Nanobody design against a HicA family toxin

The target was a HicA family toxin from a type II toxin-antitoxin system of the Methanosarcinaceae.

Target sequence: MRYKCREIEHALKKKGFVEIRSHNHKKFYFQNRSGRFPIKTITSHSNPEYSGILLSQLIHQLHLSPEQFHDLIQCPLSKEKLEEIYVSKFSK

Starting nanobody: QVQLQESGGGLVQAGGSLRLSCAASGSLSNVFMSGWYRQAPGKQRELVAAIFNGGDTVYANSVKGRFTISRDNAANTVYLQMNSLKPEDTAVYYCNVDLFTDDDDDDNYWGQGTQVTVSS

The predicted pose of the binder on its target:
């Protein structure tokens, strides 16, 4: 699978990730009304497309399967369903 | 520059307890989270527990109720109390500190790891 950096960034923002910009990088972490989750990733303009090992590392940082990541980008995975996935993995 | 040193690992019987410590050498600022990861042979490294700069904690559901993460800010040390240990908890445990830094070089620190082995 291959995704443009902008597609990934747009999907993350749309699905509830908080963006922090630095230099040529953007950092993303997930939170909800109960607080922050231990899910953080980084995107860089120097990587206009993500595939192969880079994509696998990004998907792993997001705590998703490749299939769940595809659904996140292509919109079937809602913000609410993404939150359910993260709550099923991590709890207070 | 921060260095992390884990201690407290070892061999323990199922049902037993261990307390892991992670001491940081150096000054920490802008911490996003401190946490414990583990890696069993042939598996990917996975998050076990995390504590955020505000004191909130989260746990992997496989360890919830058995493990407790805590932090002593004065000692610059993060702890993992591991109770009711099971053979499936056997792994190398790594300490991690994640920062809110704008710099590419120093936003994520790892220890060398400490072995935890739980025998039946």

The site on the target ran from strands bearing I20, K27, Y29 and K40, across the R36-F37-P38 loop, to the C-terminal F90, S91 and K92. All structures and effects here came from computer prediction, and none was confirmed by experiment. Each variant was made from, and compared with, the best design so far, called the template. Numbering is sequential along each chain, with no antibody scheme applied.

1. D98->F replaced a CDR3 aspartate that formed a salt bridge with target K40. The variant showed poorer predicted binding and was dropped. It could not be placed reliably on the target. Phenylalanine cannot pair with a lysine's charge as a carboxylate does, which probably accounted for the loss.

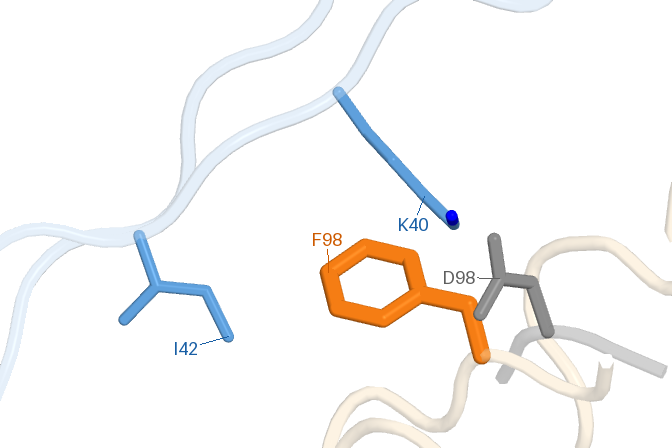
D98->F beside target K40 and I42, with the old side chain gray, the new one orange and target residues blue. Throughout, dashed lines are the polar contacts of just the one model drawn; some don't hold up in repeat predictions, and the text doesn't count them.

2. V31->I lengthened a CDR1 side chain that had no consistent contact with the target. Predicted affinity stayed about the same, and the template was unchanged. Isoleucine made no lasting contact either, so the extra carbon apparently had nothing to act on.

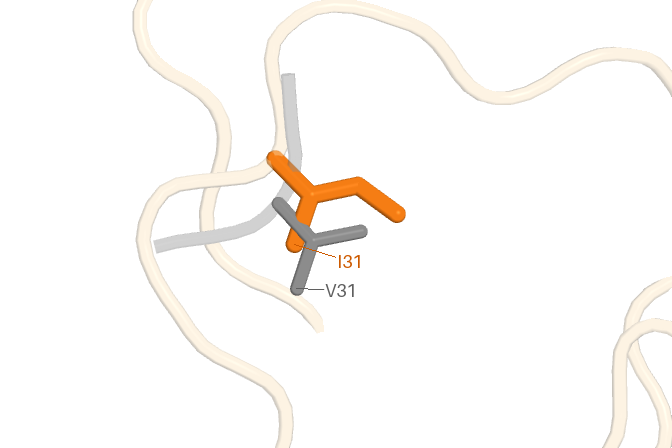
V31->I, with no target residue near enough to draw.

3. G54->T added a side chain at a CDR2 glycine that only grazed target R36. The variant was predicted to bind the target far worse and was discarded. No dependable pose emerged. Glycine allows backbone angles that branched threonine resists, so the replacement may have distorted the loop carrying binder F52.

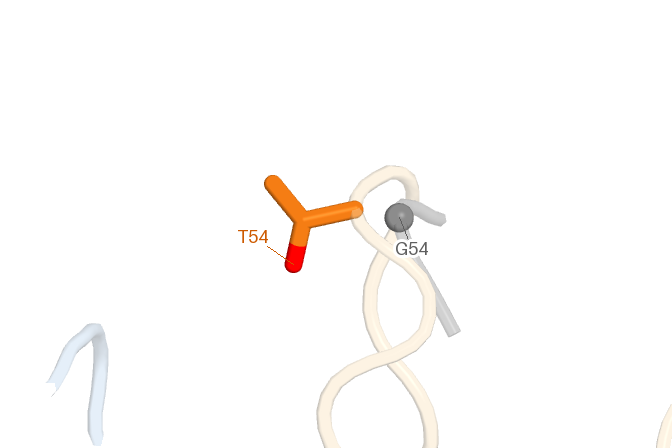
G54->T, with no target residue within drawing range.

4. D98->V/L99->I altered adjacent CDR3 residues: D98 paired with target K40, while L99 made no regular contact. The variant's modelled binding fell far below the template's, and neither replacement was kept. Its position on the target was uncertain. Removal of the salt bridge was a likely cause, as in variant 1, although L99->I may have contributed.

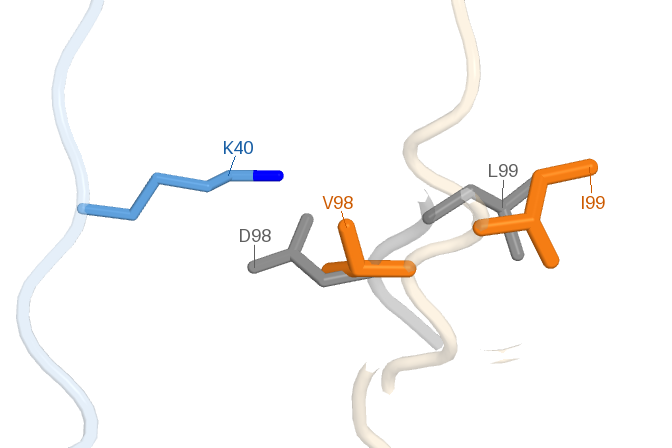
D98->V/L99->I near target K40, with the variant laid onto the earlier design's pose.

5. Y59->R changed a CDR2 residue whose backbone hydrogen-bonded to the backbone of target S91. With it included, the binder was predicted to outbind the template, and the variant became the new template. Arginine kept that bond. Elsewhere, binder M33 came to rest against target K40, and binder D56 formed a salt bridge with target R36. The benefit seemed indirect, since the new side chain showed no contact of its own to explain it.

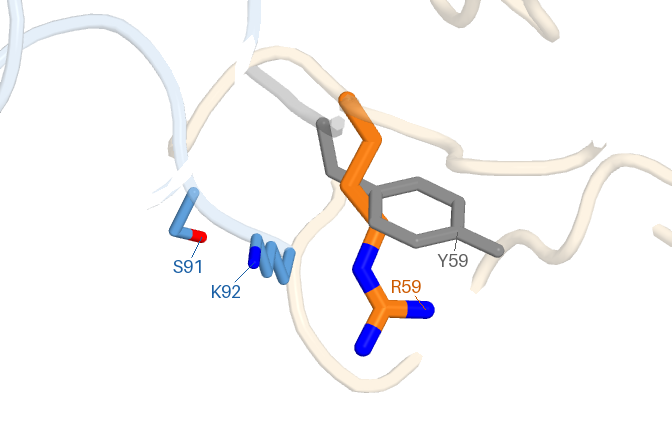
Y59->R beside target S91 and K92.

6. D102->E extended a CDR3 acid that lay at the fringe of target R21, S22 and H23. The variant showed essentially unchanged predicted binding and was not adopted. Glutamate only brushed target S22 and H23. Contacts appeared elsewhere, including binder D56 and T57 with target K92, but brought no net benefit. Side-chain length seemed to matter little at this edge.

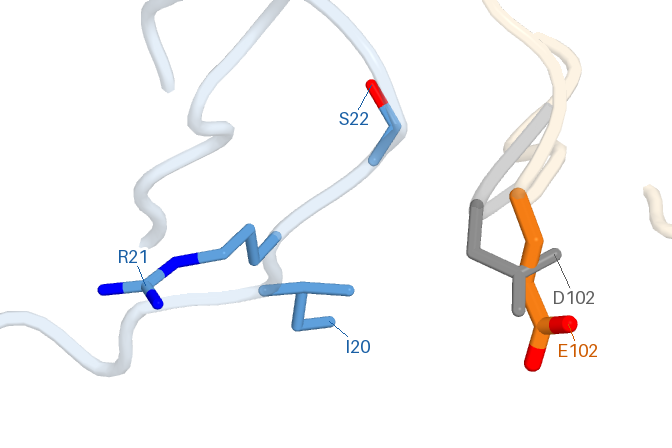
D102->E near target I20, R21 and S22.

7. F52->I removed a CDR2 ring that lay against target R36 and F37. Predicted affinity went down sharply, so F52 stayed. The complex could not be modelled with confidence. A flat ring can cover an arginine and a neighbouring aromatic residue, and the smaller, branched isoleucine probably could not fill that role.

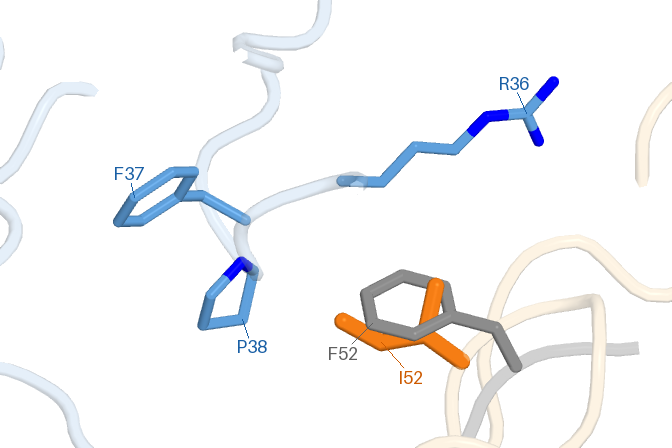
F52->I at target R36, F37 and P38.

8. F100->M put a flexible chain in place of a CDR3 ring that rested on target I20. The variant was predicted to bind the target better and became the template. Methionine kept I20 and also reached target K27, Y29 and K40, while binder D104 gained hydrogen bonds to target S22 and the H23 backbone. The unbranched chain probably fitted between the tyrosine and the lysines' hydrocarbon stems more easily than a rigid ring.

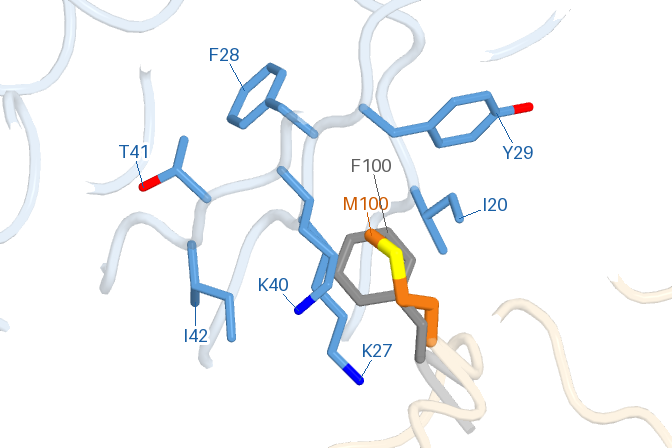
M100 after F100->M, among target residues including I20, K27, Y29 and K40.

9. M33->Q/G54->D changed a CDR1 methionine lying on target P38 and K40, together with the glycine at the edge of target R36. In the prediction, the variant underperformed the template by a wide margin and was set aside. It had no well-defined pose. Polar glutamine may have suited the proline surface poorly, or the loop may again have needed its glycine. The two effects could not be separated.

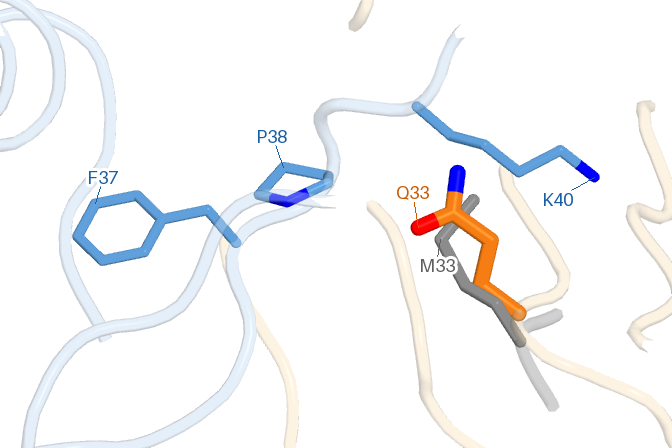
M33->Q next to target F37, P38 and K40.

10. R59->P changed the residue bonded backbone to backbone with target S91. With proline there, the binder was expected to underperform the template, so R59 was retained. The bond disappeared and proline made only glancing contact with target F90. Despite some new contacts nearby, binder M100 lost target K27, Y29 and K40. Tyrosine and arginine both offer a backbone NH that proline lacks, which likely explained the broken pairing.

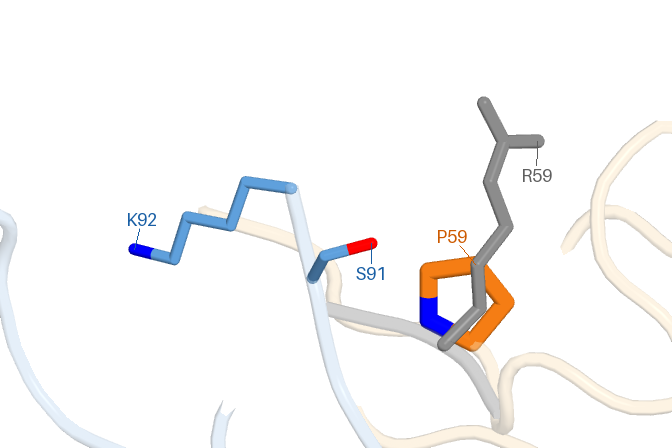
R59->P beside target S91 and K92.

11. V58->F/L99->Y enlarged a CDR2 valine touching target P38, F90 and S91, and a CDR3 leucine with no stable contact. The variant showed better predicted binding, and both replacements entered the template. F58 kept the valine's partners and added target R36, F37 and K92, although binder D56 lost its salt bridge to R36. Y99 stayed clear of the target. A ring spanning the target's loop and C-terminus was the more plausible source of the gain, but neither replacement was tested alone.

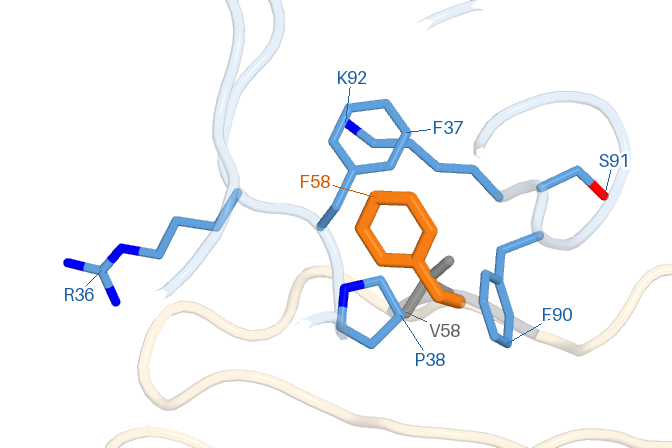
V58->F amid target R36, F37, P38, F90, S91 and K92.

12. F32->D/A50->K introduced charges at a CDR1 ring lying on target Y29 and R36, and at a CDR2 alanine just reaching target P38. Predicted affinity dropped steeply, and the pair was rejected. D32 formed a salt bridge with R36, and K50 leaned on P38. However, binder M33 lost target P38 and K40, and binder F52 lost target F37. Loss of the ring, crowding by lysine, or both may have disrupted the central packing.

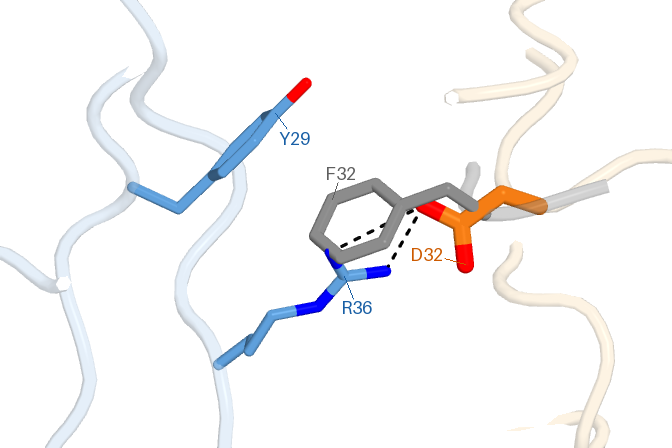
F32->D facing target Y29 and R36.

13. F58->D placed an acid where the ring touched target R36, F37, P38 and F90 to K92. The variant was predicted to bind the target much worse, and F58 remained. No trustworthy pose was found. Although R36 and K92 are basic, this spot apparently needed nonpolar surface, which valine and phenylalanine both supplied.

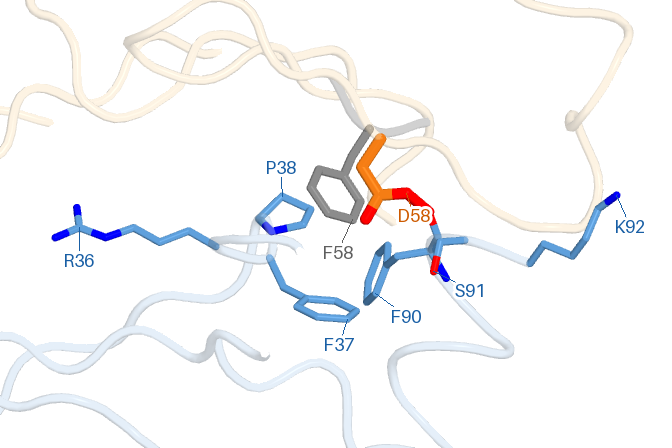
F58->D between target R36 to P38 and F90 to K92.

14. F32->N/N108->E replaced the ring on target Y29 and R36, along with a CDR3 asparagine in marginal contact with target K40. The variant's computed binding trailed the template's badly, and it was not carried forward. N32 hydrogen-bonded to R36, E108 formed salt bridges with target K27 and K40, and binder D98 also paired with K27. Meanwhile, binder M100 lost both lysines and binder F58 lost target S91. The polar gains apparently did not repay the lost packing, though neither replacement could be blamed alone.

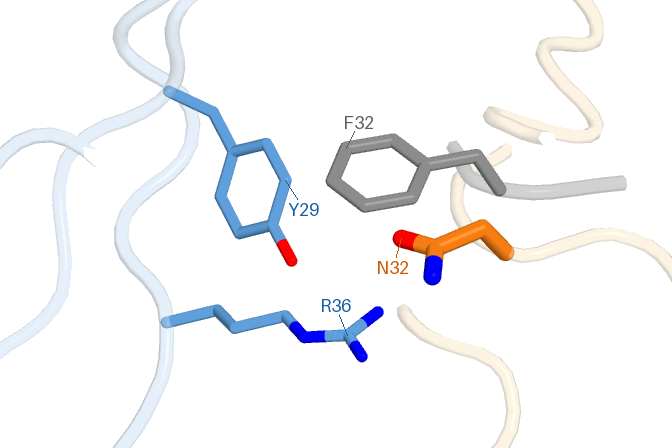
F32->N by target Y29 and R36.

15. T57->Q changed a CDR2 threonine that skimmed target S91 and K92. With this replacement, the binder was predicted to fall far short of the template, so T57 was kept. Glutamine touched the same residues just as lightly. Binder F32 and M100 gained contacts, but binder F58, R59 and A60 lost contacts with target S91, the K92 backbone and F90, respectively. Threonine favors strand geometry and may have held this segment in place, although its own contacts did not explain so large an effect.

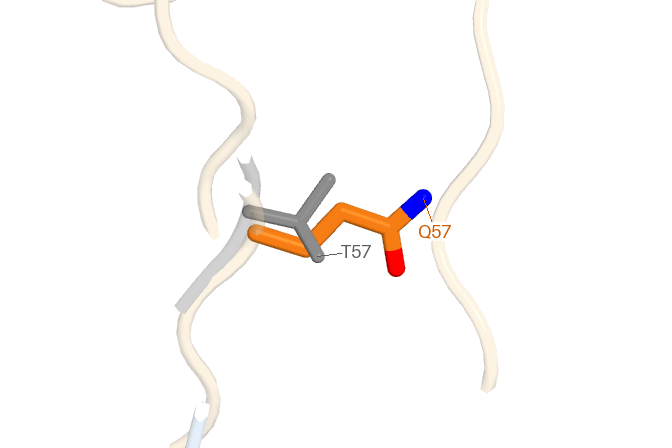
T57->Q, shown without target residues because none was close enough.

16. D104->F replaced a CDR3 aspartate that hydrogen-bonded to target S22, H23 and N24. The variant showed roughly unchanged predicted binding, and the template stood. F104 bonded through its backbone to target K27, while binder D105 took over the bonds to S22 and H23. This acidic loop seemed able to compensate by presenting a neighbouring aspartate.

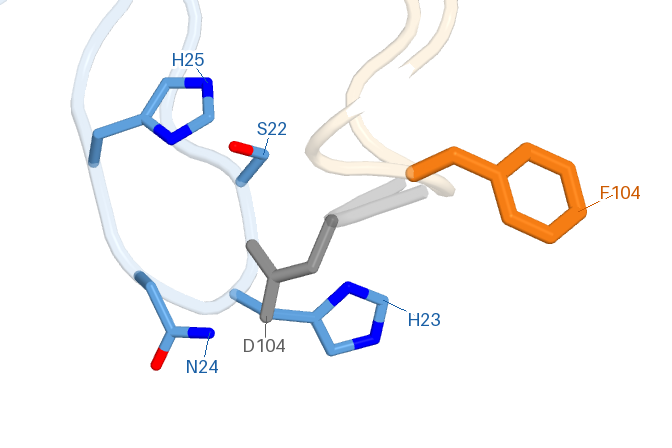
D104->F near target S22, H23, N24 and H25.

17. F32->L exchanged the ring on target Y29 and R36 for an aliphatic side chain. Predicted affinity went down markedly, and F32 was retained. Leucine touched the same partners, and binder M33, F52 and N96 gained contacts. However, binder F58 lost target R36 and S91, and binder D98 no longer packed against target K40. Together with variants 12 and 14, this suggested that the position needed the ring's shape as well as its hydrophobicity.

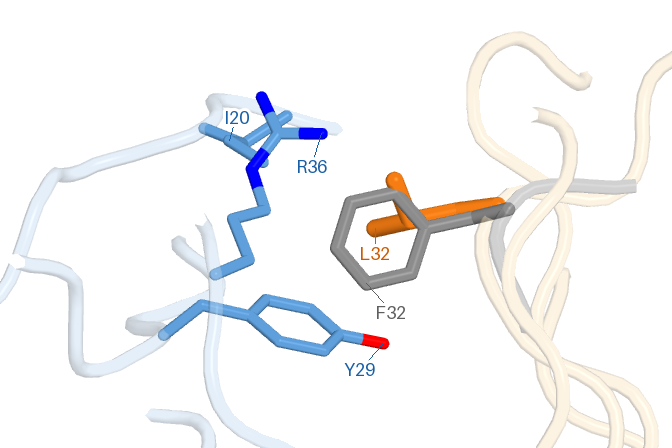
F32->L among target I20, Y29 and R36.

The best design overall was variant 11, carrying V58->F/Y59->R/L99->Y/F100->M. It had a confidently modelled interface and was predicted to bind far better than the starting nanobody.

Final sequence: QVQLQESGGGLVQAGGSLRLSCAASGSLSNVFMSGWYRQAPGKQRELVAAIFNGGDTFRANSVKGRFTISRDNAANTVYLQMNSLKPEDTAVYYCNVDYMTDDDDDDNYWGQGTQVTVSS

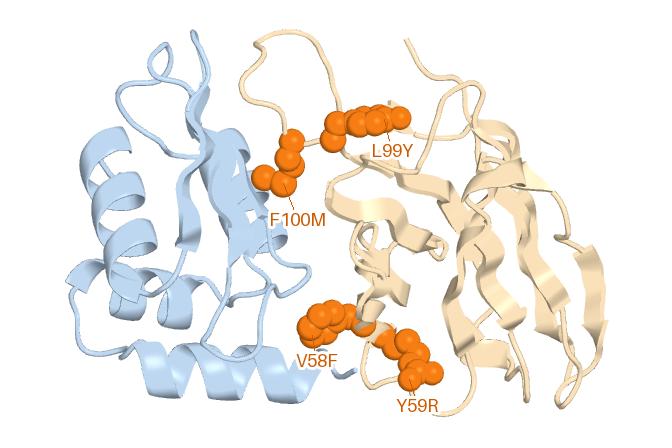
The final complex, with the target pale blue, the binder pale orange and side chains that differ from the start as orange spheres.

For this target, the predictions favored an aromatic core: binder F32 on target Y29 and R36, F52 on the R36-F37-P38 loop, and F58 between that loop and the C-terminus. They also favored flexible, nonpolar M100 among target I20, K27, Y29 and K40, with an acid at binder position 98 to pair with K40. At binder position 59 they favored arginine, with its backbone free to bond to target S91. G54 and T57 were best left alone despite their slight contacts, and no result supported changing M33. Binder positions 31, 102 and 104 tolerated the replacements tried. The main things to avoid were proline at position 59 and trading the core rings for aliphatic, polar or charged side chains. Although the site was rich in basic residues, new salt bridges did not rescue predicted binding when packing was lost.